Side-chain changes in a minibinder against a Methylobacterium ferredoxin

The target is a (2Fe-2S) ferredoxin from Methylobacterium. Its site combines strands, neighboring loops and a short helical stretch, and presents both nonpolar and charged side chains.

Target sequence: MSKAEVTKRGPVKGTAKGTAKAATAPFAEIVMVCAKCAKRQGIGAKAVRGGLRRALKADRRGRKVRVVETGCLGLCPKRSLTLATAGSLGAGRLLVLDPALEPAAMLDALLPGRNPGALP

The starting binder is a helical protein of 77 residues: GRHLTKKEFLELVAEMVLRIPSRRELRRRISRAIRRAVRQLSKEDAEEVMATARMIFERMGDPIGARAAERAFIEAQ

This is the structural model for those sequences.
Amino acid sequence: MSKAEVTKRGPVKGTAKGTAKAATAPFAEIVMVCAKCAKRQGIGAKAVRGGLRRALKADRRGRKVRVVETGCLGLCPKRSLTLATAGSLGAGRLLVLDPALEPAAMLDALLPGRNPGALP
Amino acid sequence: GRHLTKKEFLELVAEMVLRIPSRRELRRRISRAIRRAVRQLSKEDAEEVMATARMIFERMGDPIGARAAERAFIEAQ
């Protein structure tokens, strides 16, 4: 039921090499919340974003994640939220999550690198 | 065009990534948005918009886009 269509993808070792360009991204990831799907579920994108932001604040690993609201992502399930991350878009995937999931569980599905060595 | 906040620029970048299938067109549109952000935001906030766009391109496997975003910011200074 809540099994997200999540493609596992390790963190990108992006610009950390830092040859001549020392500036680093302020965010490790961006989460995009489909406003249409959230509205359809009766909760709204603002509430989903707020829950995710609170879960990120409680996350002891202090990951810098920006959560944004977007319009339709092109997949409009009847009973689910549709979300994307930069990582999932790199893999050509959207995440379809149960709106009843607790925000911390949503975060785990969206940011699988949270448990880099842990078993599933 | 009204001035956008940092949050609105980040939302605009996210919308373009989701809706523009051509990678070349996406790079052009995001570069334009970054130049606009440099005109409308503080340097710190515009840099955050650029860095976010660069991170997105890197995670999407598009180093050309990441460099274009960085170049747009530097050249608009």

All structures here are computer models, and every effect on binding is predicted from them, not measured. Each variant is made from and compared with the working design, the best one up to that point.

The first variant is A51Y+E58L, in binder helix 3. Ala51 rests against target Pro26, while Glu58 has no stable target contact. Predicted binding is reduced, and the pair is dropped. The variant cannot be placed reliably on the target, and the effects of the two changes cannot be separated.

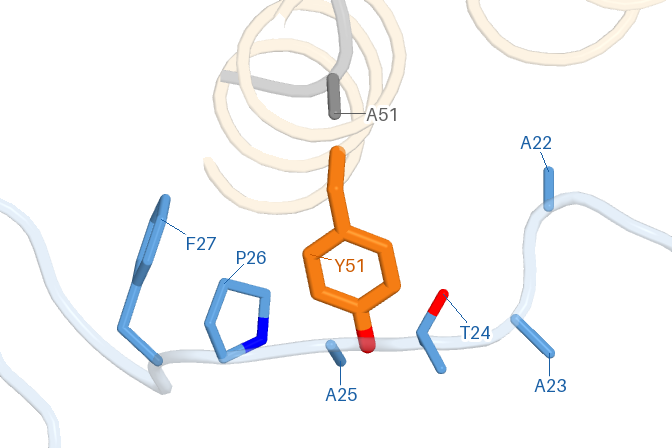
A51Y beside target residues Ala22 to Phe27, with the old side chain gray, the new one orange and the target's residues blue. Each close-up shows one of several predicted models, with close polar atoms joined by dashes; a bond that most other predictions lack is treated as absent in the text.

R19F replaces a helix 1 arginine that hydrogen-bonds to the backbone of target Cys72. Computed binding goes down, so the arginine stays. No dependable pose emerges, but phenylalanine cannot donate that hydrogen bond, which may matter in the starting arrangement.

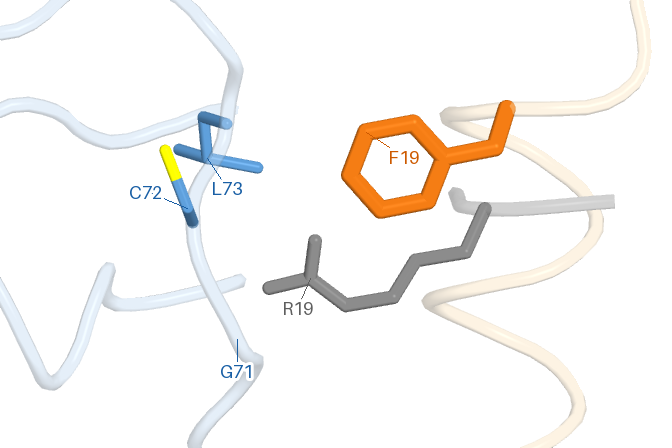
R19F near target Gly71, Cys72 and Leu73.

I56V shortens a helix 3 side chain lying against target Ile30 and Ala86. Predicted binding is essentially unchanged, and Ile56 is retained. In a shifted pose, valine still meets Ala86 but not Ile30, suggesting that the latter contact is dispensable here.

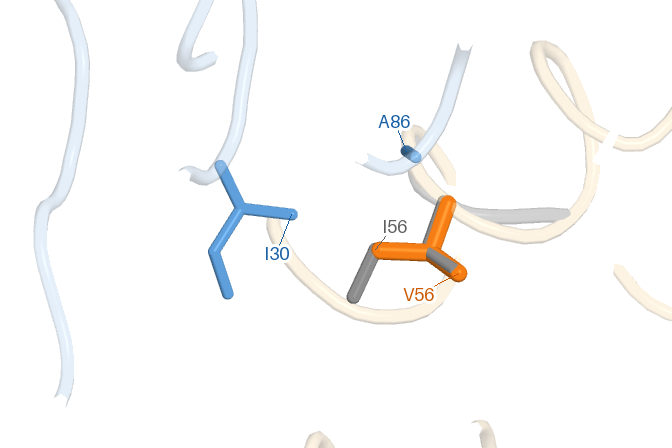
I56V with target Ile30 and Ala86, the old binder overlaid on the new pose.

A14V+A51L enlarges two alanines: Ala14 in helix 1, which touches target Met32, and Ala51, which touches target Pro26. Computed binding goes up sharply, and this becomes the working design. Val14 reaches target Leu73 and Leu89, and Leu51 meets target Phe27. As the binder shifts, its Lys7, Glu11 and Leu18 gain contacts with target Thr70, Gly71 and Gly92, respectively. Leu18 leaves target Leu73, and binder Glu15 and Arg19 lose their hydrogen bonds to the target backbone. Fuller burial of nonpolar surface probably outweighs these losses, although neither change can be credited alone.

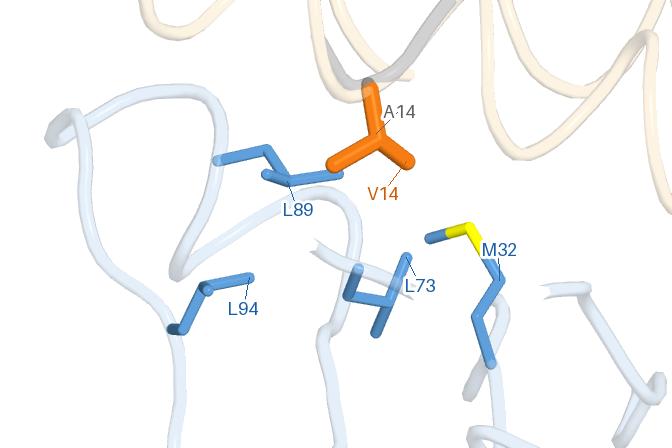
A14V among target Met32, Leu73, Leu89 and Leu94, the old binder overlaid on the new pose.

R59E reverses the charge of a helix 3 arginine that forms a salt bridge with target Glu29 and lies against target Ala86 and Gly87. The change is predicted to impair binding severely and is discarded. The pose shifts, with glutamate still touching Ala86 and Gly87 but pairing with target Arg114. That pairing apparently does not make up for losing the bridge to Glu29, which may now repel the side chain.

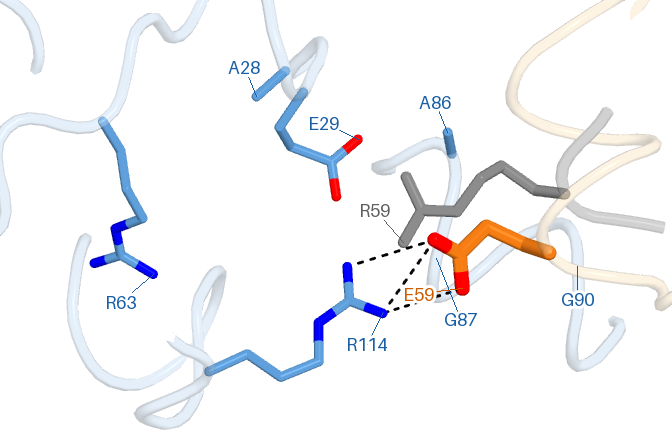
R59E with target residues including Glu29, Ala86, Gly87 and Arg114.

E48D shortens the helix 3 glutamate that forms a salt bridge with target Arg66. It is predicted to be harmless, but offers no gain and is not kept. Aspartate makes the same bridge, which likely explains the similar result.

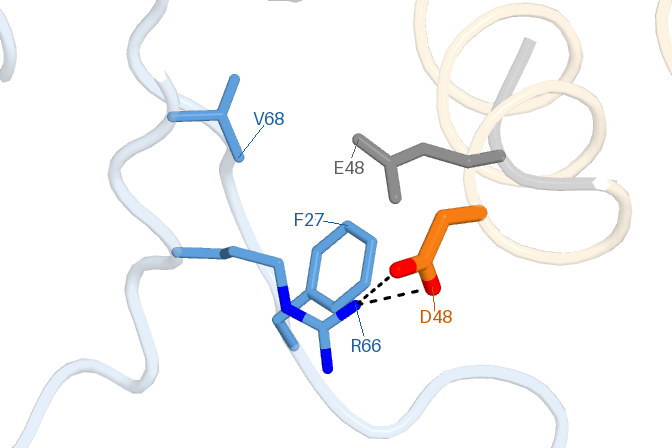
E48D near target Phe27, Arg66 and Val68.

R24K exchanges one positive residue for another in helix 2, where Arg24 has no lasting contact with the target. Computed binding stays level, and Arg24 remains. Lysine likewise finds no partner, as expected for a position outside the interface.

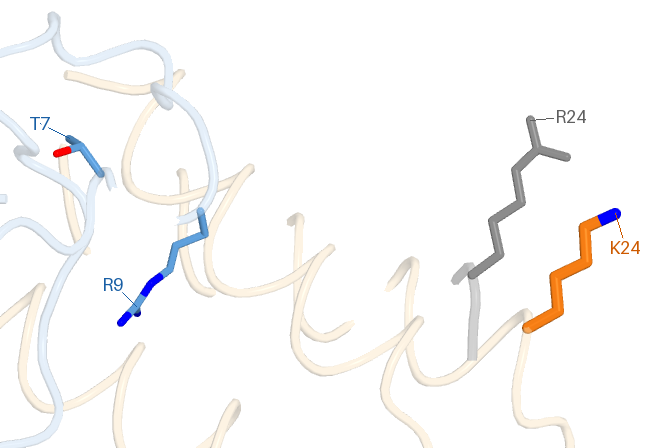
R24K with target Thr7 and Arg9.

L10A trims a helix 1 leucine that sits against target Thr70. Predicted binding is greatly reduced, so the leucine is retained. The variant's placement is uncertain, but alanine is plausibly too short to cover this part of the target strand.

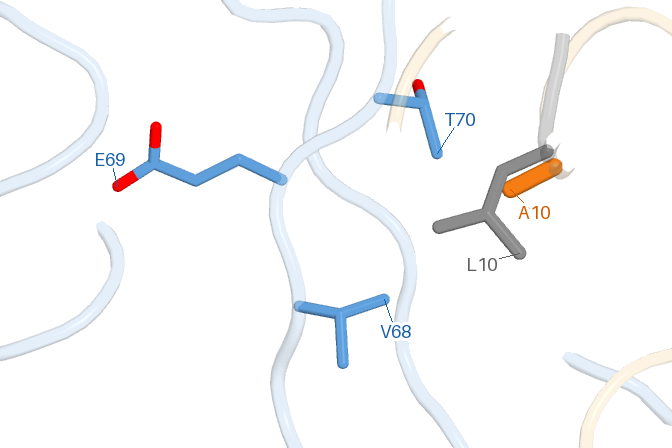
L10A beside target Val68, Glu69 and Thr70, the variant overlaid on the earlier design's pose.

R59N puts a shorter, neutral amide in place of the arginine that pairs with target Glu29 and touches Ala86 and Gly87. Computed binding goes down steeply, and Arg59 stays. The binder adopts a different pose, in which asparagine hydrogen-bonds to target Glu29 and the Ala28 backbone and contacts Ala86. Taken with R59E, this suggests that polar contacts alone are insufficient, and that arginine's positive charge, its reach or both matter.

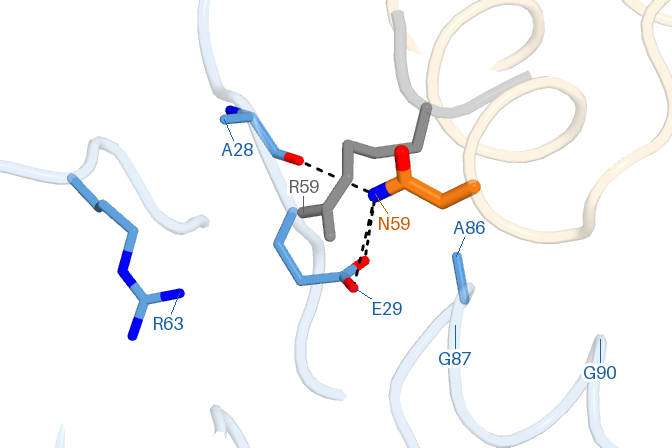
R59N with target residues including Ala28, Glu29, Ala86 and Gly87.

V14M lengthens the side chain that meets target Leu73 and Leu89. The change is predicted to be very harmful and is rejected. Without a reliable pose the cause is unclear, but the space may suit a compact, branched valine better than a long, flexible methionine.

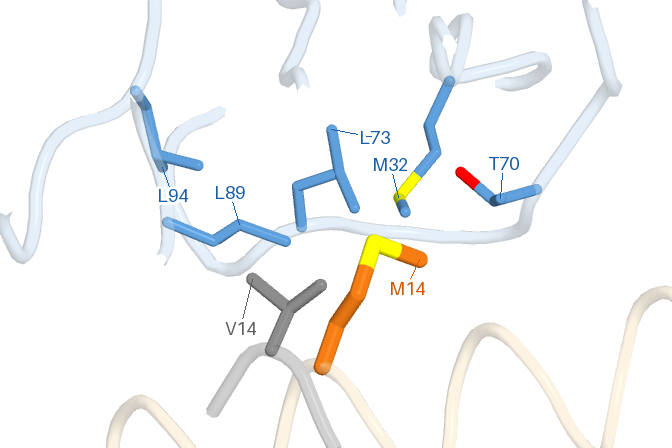
V14M among target Met32, Thr70, Leu73, Leu89 and Leu94.

E11A removes a helix 1 carboxylate lying against target Gly71 and Cys72. Predicted binding is improved, and the change joins the working design. The pose shifts, and alanine touches only Gly71. No new contact explains the gain. A small, helix-favoring residue may simply fit against this loop without the cost of stripping water from a charge.

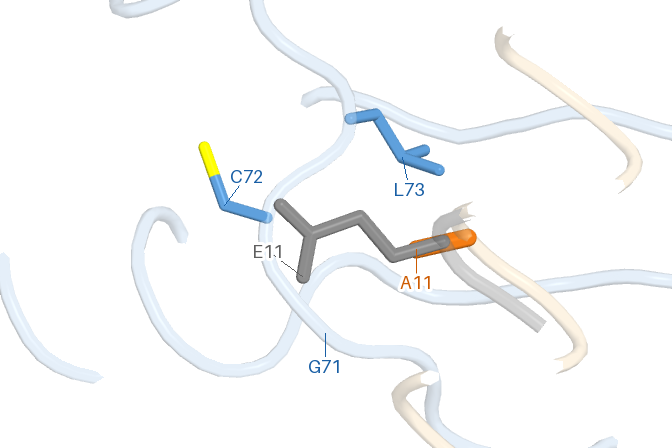
E11A beside target Gly71, Cys72 and Leu73.

E48L substitutes a nonpolar side chain for the glutamate bridged to target Arg66. Computed binding goes up, and Leu48 is carried forward. In a shifted pose, leucine lies against target Phe27, which binder Leu51 also touches. Since aspartate preserves the bridge without benefit, covering the aromatic ring seems worth more than this charge pair.

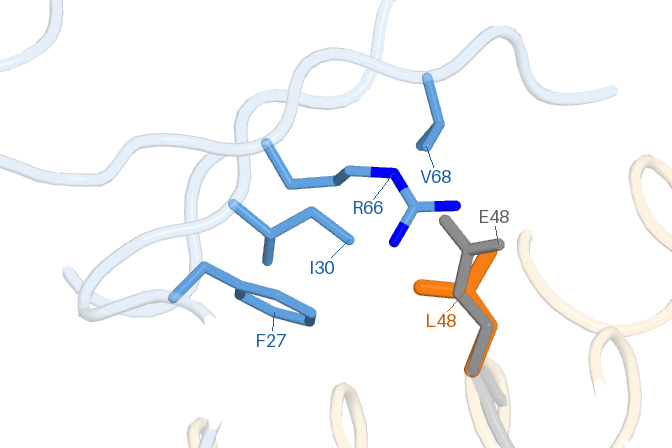
E48L with target Phe27, Ile30, Arg66 and Val68, the old binder overlaid on the new pose.

I20T places a smaller, polar residue in a binder loop, where Ile20 makes no consistent target contact. Predicted binding is about the same, and the change is not adopted. Threonine also stays clear of the target, and binder Leu51 loses its contact with target Pro26 at no evident cost.

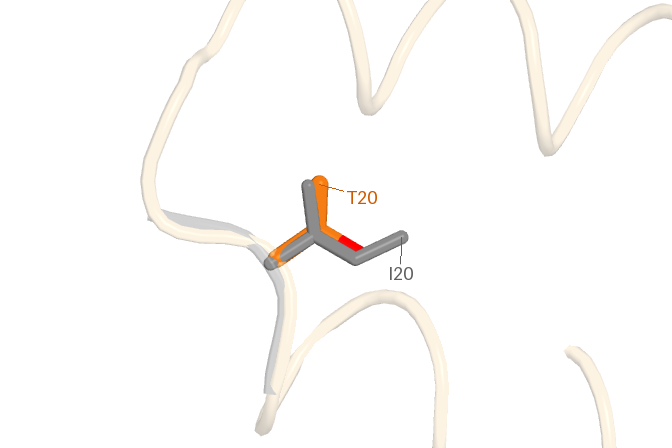
I20T, with the old binder overlaid on the new pose and no target residue near enough to draw.

E70R reverses a charge in helix 4, where binder Glu70 only grazes target Ala23. Computed binding hardly moves, leaving the working design as it is. Arginine forms no stable contact, so the charge here probably matters little.

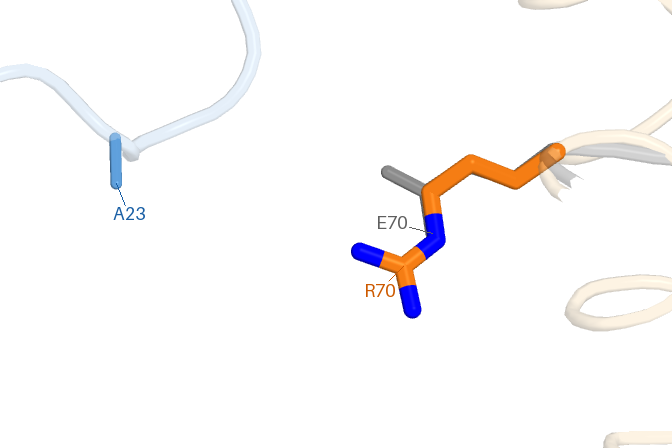
E70R near target Ala23.

R54A removes a long helix 3 side chain that brushes target Ala23, Thr24 and Ala25. The change is predicted to be neutral and is set aside. Alanine makes only a glancing contact with target Ala22. Elsewhere, binder Leu51 gains a contact with target Ala25 and binder Glu70 hydrogen-bonds to the Ala22 backbone, while binder Met55 loses target Glu29 and Ala86. These gains and losses may offset each other.

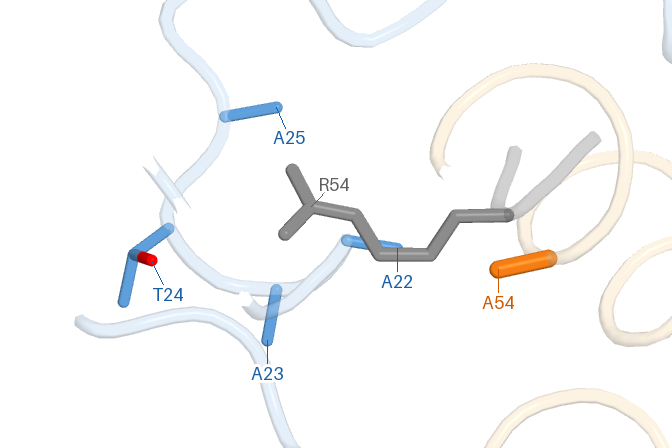
R54A beside target residues Ala22 to Ala25.

R19N+L51Y alters Arg19, which has no stable target contact in the working design, and Leu51, which lies against target Pro26 and Phe27. Predicted binding is effectively unchanged, and neither change is kept. Asn19 has no steady partner, Tyr51 covers target Ala25, Pro26 and Phe27, and binder Met55 loses target Ala86. Tyrosine thus appears to fit here, so the earlier A51Y+E58L result may reflect E58L or the different background. Likewise, Arg19 may be easier to replace once its hydrogen bond is gone.

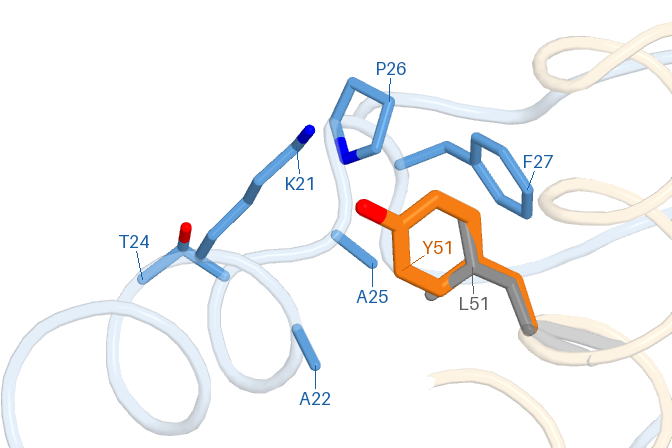
L51Y with target residues including Ala25, Pro26 and Phe27, the old binder overlaid on the new pose.

R54E reverses the charge of the arginine that skims target Ala23 to Ala25. Computed binding holds about steady, and Arg54 remains. The pose shifts, and glutamate makes no persistent contact. Together with R54A, this points to a peripheral position.

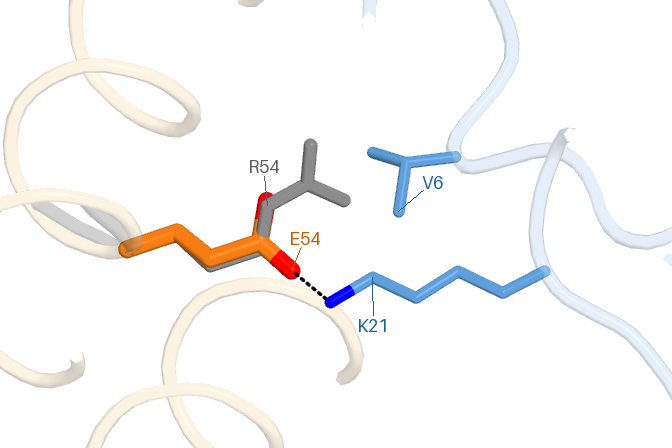
R54E with target Val6 and Lys21, the old binder overlaid on the new pose.

The best design overall carries E11A+A14V+E48L+A51L. Its predicted binding is greatly improved over the start, and its interface is modelled with confidence.

Final sequence: GRHLTKKEFLALVVEMVLRIPSRRELRRRISRAIRRAVRQLSKEDAELVMLTARMIFERMGDPIGARAAERAFIEAQ

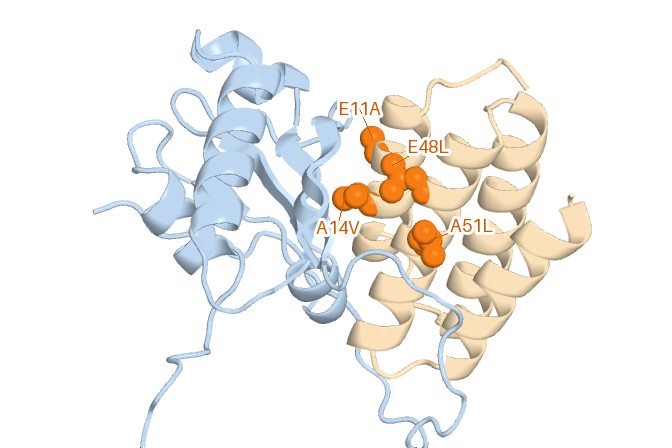
The final complex, with the target pale blue, the binder pale orange and the side chains that differ from the start as orange spheres.

Against this target, the predictions favor a largely nonpolar face built from binder helices 1 and 3. On helix 1, they favor leucine at position 10 against target Val68 and Thr70, a small uncharged residue at 11 against Gly71, and a compact valine at 14 among Met32, Leu73 and Leu89. On helix 3, they favor leucine at 48 and a sizeable hydrophobic residue at 51 around target Phe27, with tyrosine apparently tolerated at 51. Position 56 accepts isoleucine or valine, at least in the starting design. At 59 they favor arginine, which pairs with target Glu29 and hydrogen-bonds to the Ala28 backbone.

Binder Lys7 also forms a salt bridge with target Glu69, and binder Val17, Leu18, Thr52, Met55 and Met60 complete the modelled interface, though none of these is varied. The changes tried at binder positions 20, 24, 54 and 70 make little predicted difference. The predictions argue against trimming Leu10 to alanine, lengthening Val14 to methionine, keeping glutamate at 11 or 48, and replacing Arg59 with an acidic or short neutral side chain.